The target was thioredoxin from Eubacteriales.

Target sequence: MKISVTAKNYPQEVLHSEISVLVEFFAAWCAKCAMMESVVDELSEGYDGKVKICQIDIDKNKALAAEFGVGIVPTFVLFKKGKPVSAAGGILSRKVLEDMIKE

Starting antibody Fv, numbered sequentially along its heavy (H:) and light (L:) chains: VH: EVQLVESGGGLVQPGGSLRLSCAASGFNISSFYMNWVRQAPGKGLEWVGQIRSWYRGGTTHYAESVKGRFTISRDDSKNSLYLQMNSLKTEDTAVYYCARQQGEFGGFDYWGQGTTVTVSS VL: DIVMTQTPLSLSVTPGQPASISCKSSQSLLNIFGKTSLNWVLQKPGQSPQRLIYEVSTRASGVPDRFSGSGSGTDFTLKISRVEAEDVGVYYCMQSLDLTTFGQGTKLEIK

In silico complex, binder last:
């Protein structure tokens, strides 16, 4: 299940998560983000309970996006124990995202 | 307008203690990485340590030369950064700057004017 | 610790002439976001340090376009296409990949 993250819930959902968190940084105007929607939905269902899938709107959360150096959308960042450990941007295949998750 | 102002420098004997302050305005200090950098007379810049943003749990990190003697903290209600310096040595004589950093890999985009610490017998 | 080595340590330049400063890191500065965490800082006489360039080649706000940065891997260069009197000061390279380390500084003077 996808979780919308803001500054309010970032500590519980990302910083203090007991499982890995894959975060998508996106924007409402982003066509490439829309193209990724079905892949992200499939991952959220397939990895339910194993990896937390979170989405952060960069226009509504500018400080949070800037903290992690997000320069393009979509950008996917894998977090482990609150630490960003890998990142990739743009249109990504399901396999690339799964390889990130399995790291 | 982003502004950083250091204070608390002075003359202190070896083995003494001193607390430096850096008052921030124009931004929330807890949303940035904040750094202390020093410059001994006639020498280059030396990183002293940092406190990370609340997004990274506000953890602190130190240069080996000051580890165990210096402590960085911040007070969000006063929007201020502190450097507690204990067991001071003559090698700690320097101008101390605070500097703002956006995220773990960013450069230092704003610097204060510095405050002078002199450690001598 | 990542070691940053600058050359030359001192540079004396006739106004209007180019200047070039080299910086070498002991390891790659490429971060997990695919960006290189190499910065240039200028300290003018009697002033605090100020950011000049970040991410190898991006000029900070208000920095004239006669300043340019380049490089990759472990080798980086700051160039000033036409040195002016106001460019006098000490130039530091600075890595921000793993905490922070400064180079020794390069003092630029007008002759």
């Amino acid at each position: 299940m996808k979780i919308s993250v803001t500054a309010k819930n970032y500590p519980q959902e990302v910083l203090h998560s007991e499982i890995s968190v894959l975060v998508e940084f996106f924007a409402a105007w982003c066509a490439k983000c829309a193209m990724m929607e079905s892949v992200v939905d499939e991952l959220s269902e397939g990895y339910d309970g194993k990896v937390k899938i979170c989405q952060i709107d960069i226009d509504k959360n500018k400080a949070l996006a800037a903290e992690f150096g997000v320069g393009i959308v979509p950008t996917f960042v894998l977090f482990k124990k609150g630490k960003p450990v890998s990142a990739a941007g743009g249109i990504l295949s399901r396999k690339v995202l799964e390889d990130m998750i399995k790291e | 307008e982003v502004q950083l102002v250091e204070s608390g420098g002075g003359l202190v004997q070896p083995g003494g203690s001193l607390r430096l302050s850096c008052a921030a305005s124009g931004f929330n200090i807890s949303s940035f990485y904040m750094n202390w950098v020093r410059q001994a007379p006639g020498k280059g810049l030396e990183w002293v340590g940092q406190i990370r943003s609340w997004y990274r749990g506000g953890t602190t990190h130190y240069a080996e030369s000051v580890k165990g003697r210096f402590t960085i903290s911040r007070d969000d209600s006063k929007n201020s950064l502190y450097l507690q310096m204990n067991s001071l040595k003559t090698e700690d004589t320097a101008v101390y700057y605070c500097a703002r950093q956006q995220g773990e890999f960013g450069g230092f985009d704003y610097w204060g004017q510095g405050t002078t610490v002199t450690v001598s017998s | 610790d990542i070691v940053m080595t600058q050359t030359p340590l001192s540079l004396s330049v006739t106004p209007g002439q180019p200047a070039s400063i080299s910086c070498k890191s002991s390891q790659s500065l490429l971060n997990i976001f695919g960006k290189t965490s190499l910065n240039w800082v200028l300290q003018k006489p009697g002033q605090s340090p100020q950011r000049l360039i970040y991410e190898v080649s991006t000029r900070a706000s208000g920095v004239p376009d006669r300043f340019s940065g380049s490089g990759s891997g472990t080798d980086f260069t700051l160039k000033i296409s036409r040195v002016e009197a106001e460019d006098v000061g000490v130039y530091y390279c600075m890595q921000s990949l793993d905490l922070t380390t400064f180079g020794q500084g390069t003092k630029l003077e007008i002759k």

All structures and effects described here came from computation, and none was measured in an experiment.

The first variant carried H:Gly103Tyr in CDR-H3, where the glycine had only grazed target Glu67. The predicted effect was strongly negative, and the starting design remained the reference, the best design so far. No reliable pose emerged. The loop may have needed the backbone freedom of glycine, or lacked room for an aromatic ring.

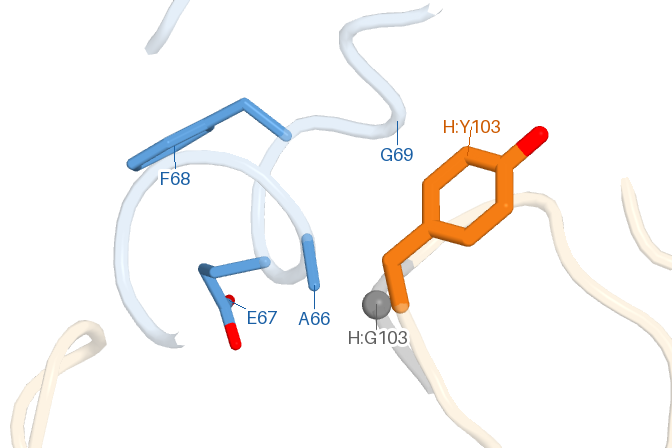
H:Gly103Tyr is shown with the old residue in gray, the new side chain in orange, and target Ala66, Glu67, Phe68 and Gly69 in blue. Only one of the repeated predictions is pictured each time, with dashes for its possible hydrogen bonds; the description keeps to bonds found in a majority of the models.

H:Arg56Leu replaced a CDR-H2 arginine that lay loosely against target Leu15, Glu67, Phe68 and the stretch from Gly82 to Pro84. This had a negative predicted effect. The variant could not be placed on the target with confidence, which suggested that the reach or charge of arginine mattered more than its light contacts implied.

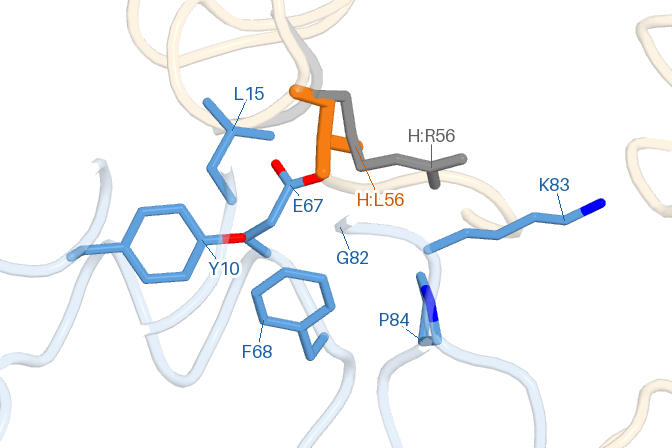
H:Arg56Leu is overlaid on the reference pose, near target Leu15, Glu67, Phe68, Lys83 and Pro84.

In CDR-H1, H:Ser31Asn lengthened a polar side chain that had just reached target Glu67. The predicted effect was positive, and the variant became the reference. The asparagine brushed target Ala63 as well as Glu67. It may have covered the edge of that helix better, although such faint contacts offered only a partial explanation.

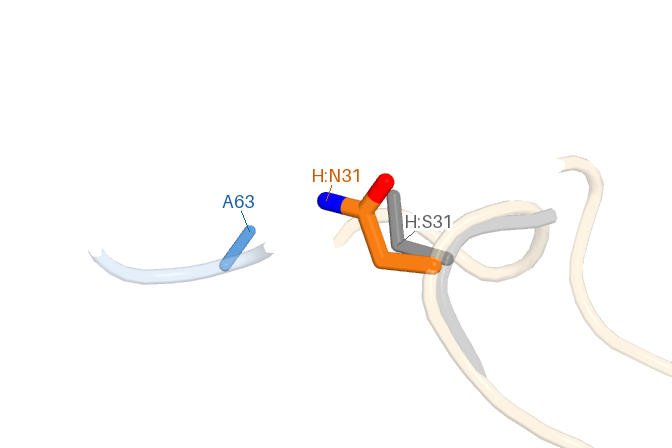
H:Ser31Asn is shown beside target Ala63.

H:Tyr55Phe removed the hydroxyl from a CDR-H2 residue that rested on target Tyr10, Ala63, Leu64 and Glu67 and made a backbone hydrogen bond to Tyr10. With a positive predicted effect, the replacement joined H:Asn31 in the reference. Phenylalanine kept all these contacts, and neighboring H:Arg56 now packed against target Lys83. The ring evidently sufficed for this largely nonpolar patch, and the gain may have come from a small adjustment around it.

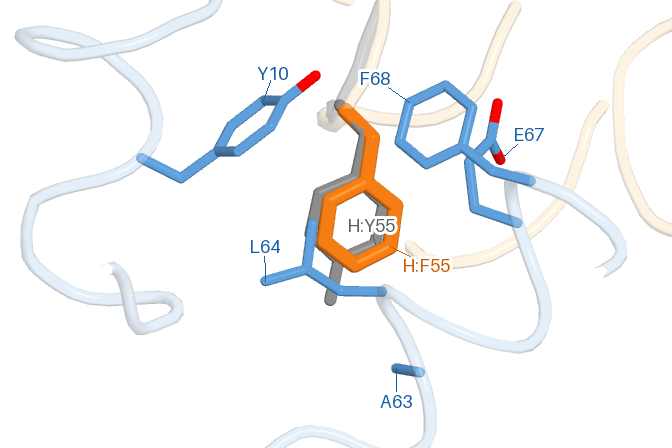
H:Tyr55Phe is shown among target Tyr10, Ala63, Leu64, Glu67 and Phe68.

H:Phe105Tyr added a hydroxyl to a CDR-H3 ring that had no lasting contact with the target. The predicted effect was neutral, so the reference kept phenylalanine. Tyrosine did not engage the target either, and its hydroxyl presumably had no partner there.

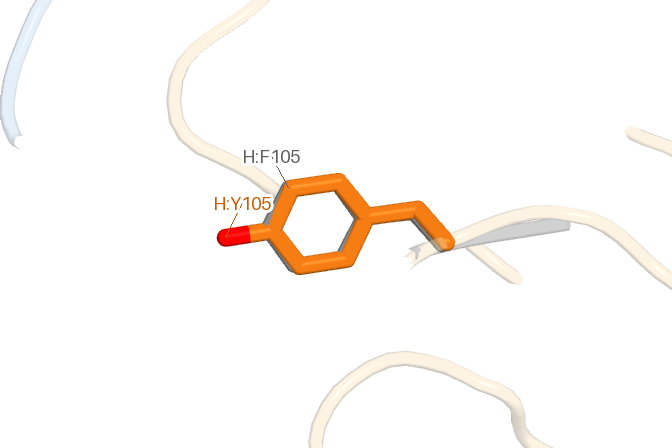
H:Phe105Tyr is shown with no target residue close enough to draw.

Next door, H:Glu104Ile put a branched hydrocarbon in place of an acid that had skimmed target Glu67 and Pro84. The predicted effect was negative, and the replacement was set aside. Isoleucine formed a backbone-to-backbone hydrogen bond with Glu67 and leaned on Pro84, while L:Phe33 reached target Val77. However, H:Trp54 lost its packing on target Tyr10, as did H:Gln102 on target Ala66. A closer local fit seemed to have been paid for elsewhere.

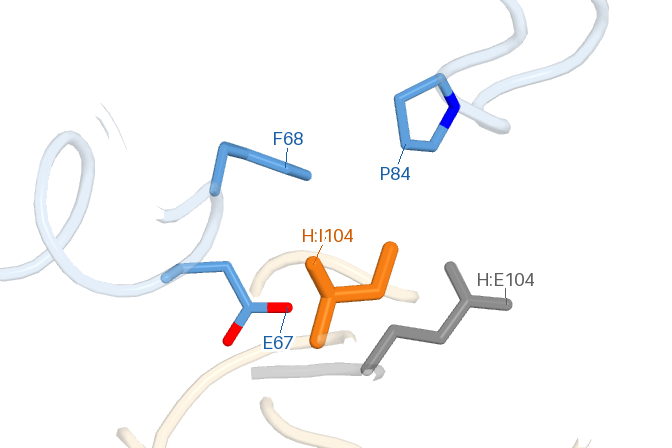
H:Glu104Ile is shown with target Glu67, Phe68 and Pro84.

H:Arg56Asn exchanged the arginine, by now resting on target Lys83 and Pro84, for a short neutral amide. The predicted effect was large and negative, and the model gave no dependable pose. Since neither nonpolar leucine nor polar asparagine could stand in, the position probably relied on length, on a positive charge near target Glu67, or on both.

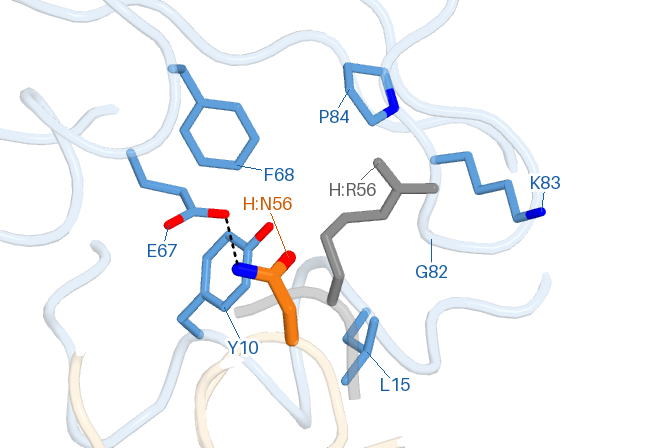
H:Arg56Asn is shown near target Leu15, Glu67, Phe68, Lys83 and Pro84.

In CDR-L3, L:Asp98Ser removed a charge from a position that made no consistent contact with the target. The predicted effect was negligible, and the reference stayed unchanged. Serine also kept clear of the target, as expected for a site outside the interface.

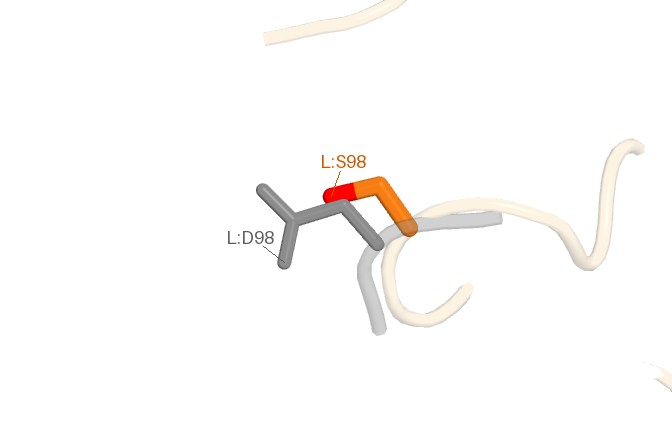
L:Asp98Ser is shown with no target residue within drawing distance.

The next variant combined H:Glu104Ile with L:Asp98Ser. In the reference, the glutamate lightly touched target Glu67 and Pro84, and the aspartate had no steady target partner. Together they had a strongly negative predicted effect. H:Ile104 again bonded to the Glu67 backbone and met Pro84, L:Phe33 gained target Val77, and L:Ser98 stayed out of contact. Packing was lost between H:Arg56 and target Lys83 and between H:Gln102 and target Ala66. These shifts did not clearly explain why the pair fared worse than either replacement alone.

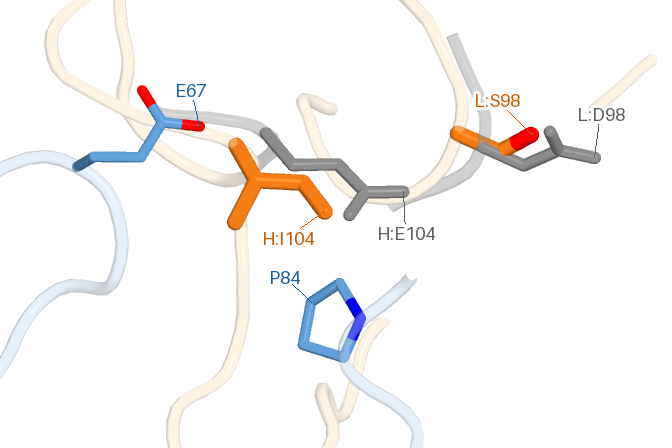
H:Glu104Ile and L:Asp98Ser are shown with target Glu67 and Pro84.

Another pairing joined H:Tyr33Thr to H:Glu104Ile. The CDR-H1 tyrosine had lain against target Glu67 and hydrogen-bonded to it, while the glutamate made only glancing contact with Glu67 and Pro84. The predicted effect was positive, and both replacements entered the reference.

H:Thr33 scarcely reached Glu67, but H:Ile104 made its backbone bond and now packed on target Phe68 as well as Pro84. H:Asn31 settled against target Ala63 and H:Phe55 against Phe68. H:Arg56 shifted from target Lys83 and Pro84 to Glu67, and H:Gln102 lost target Ala66. Because the isoleucine alone had been unfavorable, removing the bulky tyrosine may have let the loops close around the helix in a way that suited it. The threonine was never tried alone, so the gain belonged to the pair.

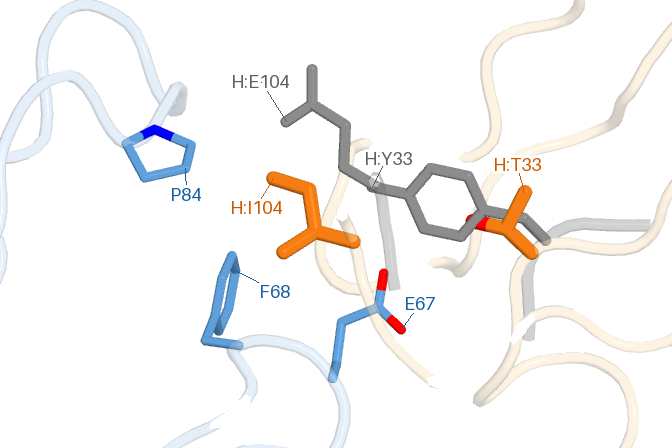
H:Tyr33Thr and H:Glu104Ile are shown with target Glu67, Phe68 and Pro84.

H:Ile104Phe enlarged the side chain that sat on target Phe68 and Pro84, at a residue whose backbone bonded to that of Glu67. The predicted effect came out negative. The hydrogen bond and the Pro84 contact survived, but the packing on Phe68 did not. A flat, rigid ring probably fitted this spot less well than a compact branched chain.

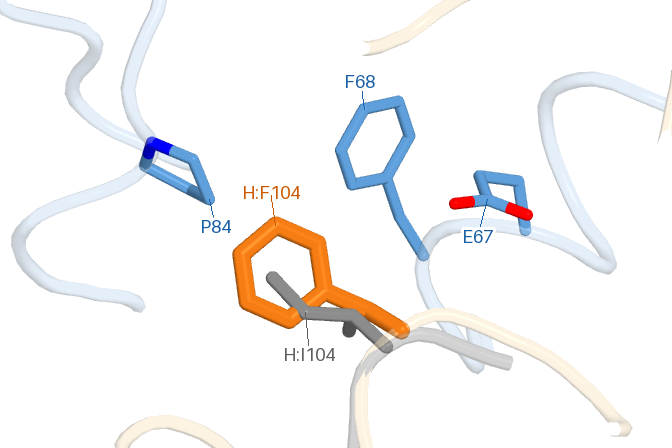
H:Ile104Phe is shown beside target Glu67, Phe68 and Pro84.

In CDR-H2, H:Ser53His replaced a serine that both nestled against target Glu67 and hydrogen-bonded to it. A strongly negative predicted effect followed. Histidine still touched Glu67 but made no hydrogen bond. H:Phe55 also lost its packing on target Glu67 and Phe68, and L:Ile32 on target Ala87. The ring was probably too large for a place where a small hydroxyl could approach the glutamate closely.

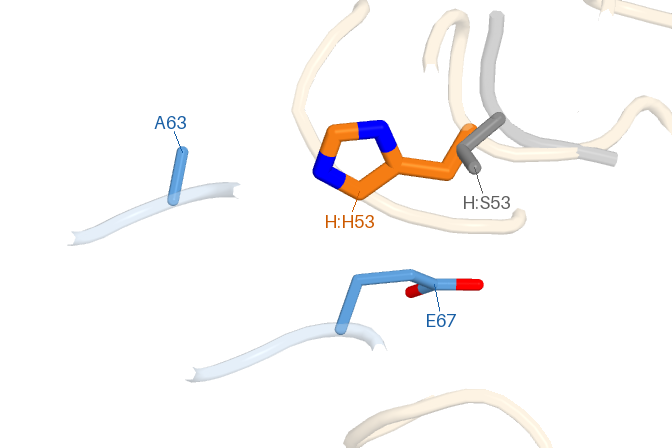
H:Ser53His is shown with target Ala63 and Glu67.

H:Trp54Phe and H:Phe55Tyr were then made together. The tryptophan had covered target Ala7, Tyr10 and Pro11. The phenylalanine had contacted target Tyr10, Ala63, Leu64, Glu67 and Phe68, with a backbone hydrogen bond to Tyr10. Their predicted effect was neutral, and neither was kept. H:Phe54 held only Pro11, whereas H:Tyr55 retained every contact at its position and added Ala7. The two rings appeared able to divide this surface differently at little cost.

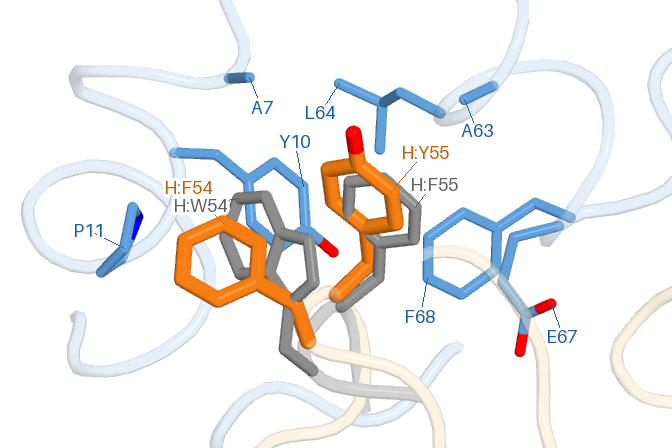
H:Trp54Phe and H:Phe55Tyr are shown among target Ala7, Tyr10, Pro11, Ala63, Leu64, Glu67 and Phe68.

H:Trp54Ile with H:Ile104Ala shrank two side chains, the first lying on target Ala7, Tyr10 and Pro11, the second on target Phe68 and Pro84. For this variant the predicted effect was negative. H:Ile54 merely brushed target Leu15, and H:Ala104 kept only the backbone bond to Glu67. H:Arg56 gained a salt bridge to Glu67, while L:Ile32 lost target Ala87. The lost nonpolar packing likely outweighed the new charge pair, though the cost could not be divided between the replacements.

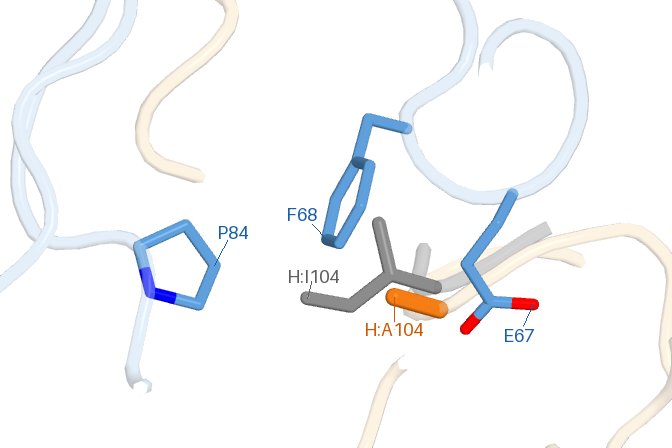
H:Ile104Ala is shown with target Glu67, Phe68 and Pro84.

H:Phe55Tyr on its own restored the hydroxyl to the ring that lay against target Tyr10, Ala63, Leu64, Glu67 and Phe68. The predicted effect was essentially nil, and phenylalanine stayed in the reference. Tyrosine made the same contacts, including the backbone bond to Tyr10. The earlier advantage of phenylalanine therefore seemed to depend on its surroundings, which had since changed at H:33 and H:104.

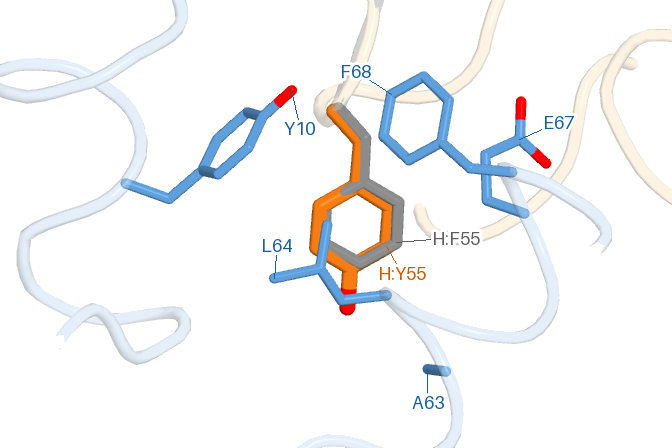
H:Phe55Tyr is shown among target Tyr10, Ala63, Leu64, Glu67 and Phe68.

H:Ser53Asn put an amide in place of the serine hydroxyl, at a residue that had both bonded to and pressed against target Glu67. Its predicted effect was negative. Asparagine preserved a hydrogen bond to Glu67 but not the packing. H:Phe55 lost its backbone bond to target Tyr10 and its packing on Phe68, and H:Arg56 no longer rested on Glu67. As with histidine, added bulk seemed to displace the loop, so hydrogen bonding alone was not enough.

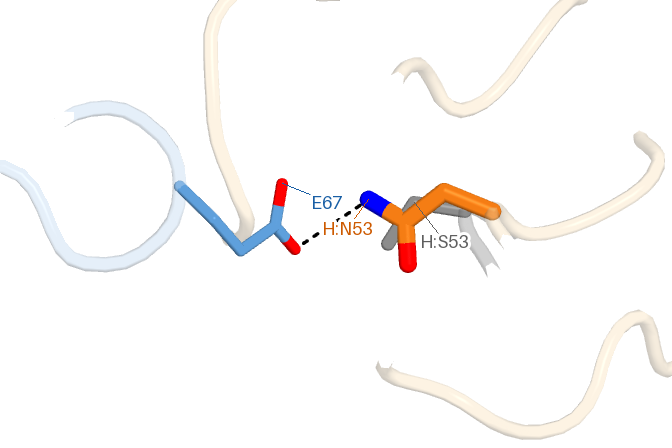
H:Ser53Asn is shown beside target Glu67.

H:Gly103Leu was combined with L:Ile32Tyr. The glycine had been in faint contact with target Ala66 and Glu67, and the CDR-L1 isoleucine had lain along the target strand at Pro84, Val85, Ser86 and Ala87. The predicted effect was strongly negative, and the pose was too uncertain for contacts to be read. Losing the glycine could have been enough, given the result with H:Gly103Tyr, but the light-chain replacement was not tested separately.

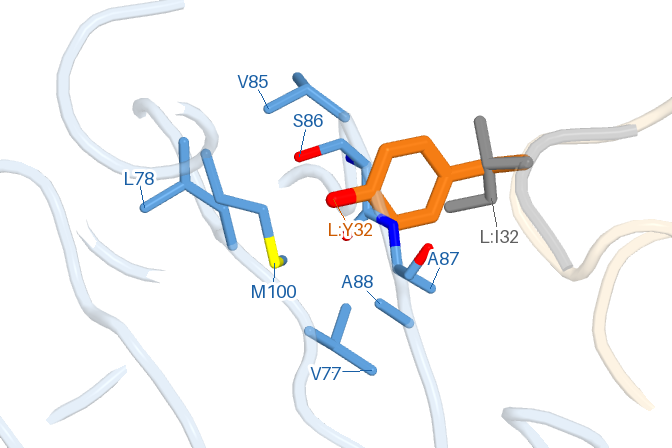
L:Ile32Tyr is overlaid on the reference pose, near target Val77, Val85, Ser86, Ala87 and Met100.

The best design overall was the reference carrying H:Ser31Asn, H:Tyr33Thr, H:Tyr55Phe and H:Glu104Ile. Relative to the start, their combined predicted effect was strongly positive, and the interface was modelled with confidence.

Final sequence: VH: EVQLVESGGGLVQPGGSLRLSCAASGFNISNFTMNWVRQAPGKGLEWVGQIRSWFRGGTTHYAESVKGRFTISRDDSKNSLYLQMNSLKTEDTAVYYCARQQGIFGGFDYWGQGTTVTVSS VL: DIVMTQTPLSLSVTPGQPASISCKSSQSLLNIFGKTSLNWVLQKPGQSPQRLIYEVSTRASGVPDRFSGSGSGTDFTLKISRVEAEDVGVYYCMQSLDLTTFGQGTKLEIK

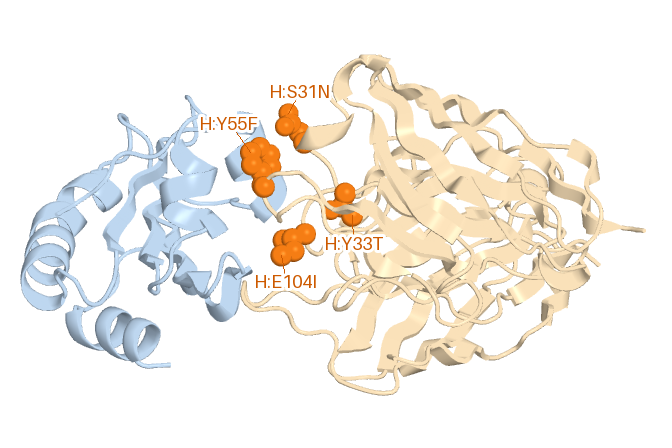
The whole final complex is shown with the target in pale blue, the binder in pale orange, and the side chains that differ from the start as orange spheres.

Taken together, the predictions favored a binder that surrounded target Glu67 and covered the nonpolar surface on either side. Around Glu67 they favored a small hydrogen-bonding serine at H:53, a long, positively charged arginine at H:56, and a backbone hydrogen bond from H:104. Isoleucine suited H:104, where it packed on target Phe68 and Pro84, but it helped only when threonine replaced tyrosine at H:33. Asparagine at H:31 added contact with target Ala63.

Aromatic rings at H:54 and H:55 covered target Ala7, Tyr10 and Pro11 and the helix from Ala63 to Phe68, with some latitude in the choice of ring. In the light chain, L:Ile32 followed the target strand from Pro84 to Ala87, and L:Phe33 lay on target Phe68, Thr75, Val77 and Ala87, although neither was varied alone.

The predictions disfavored larger residues at H:53, shorter neutral ones at H:56, bulky replacements for H:Gly103, phenylalanine at H:104, and trimming H:54 and H:104 together. Single replacements away from the interface, at H:105 and L:98, brought no predicted gain.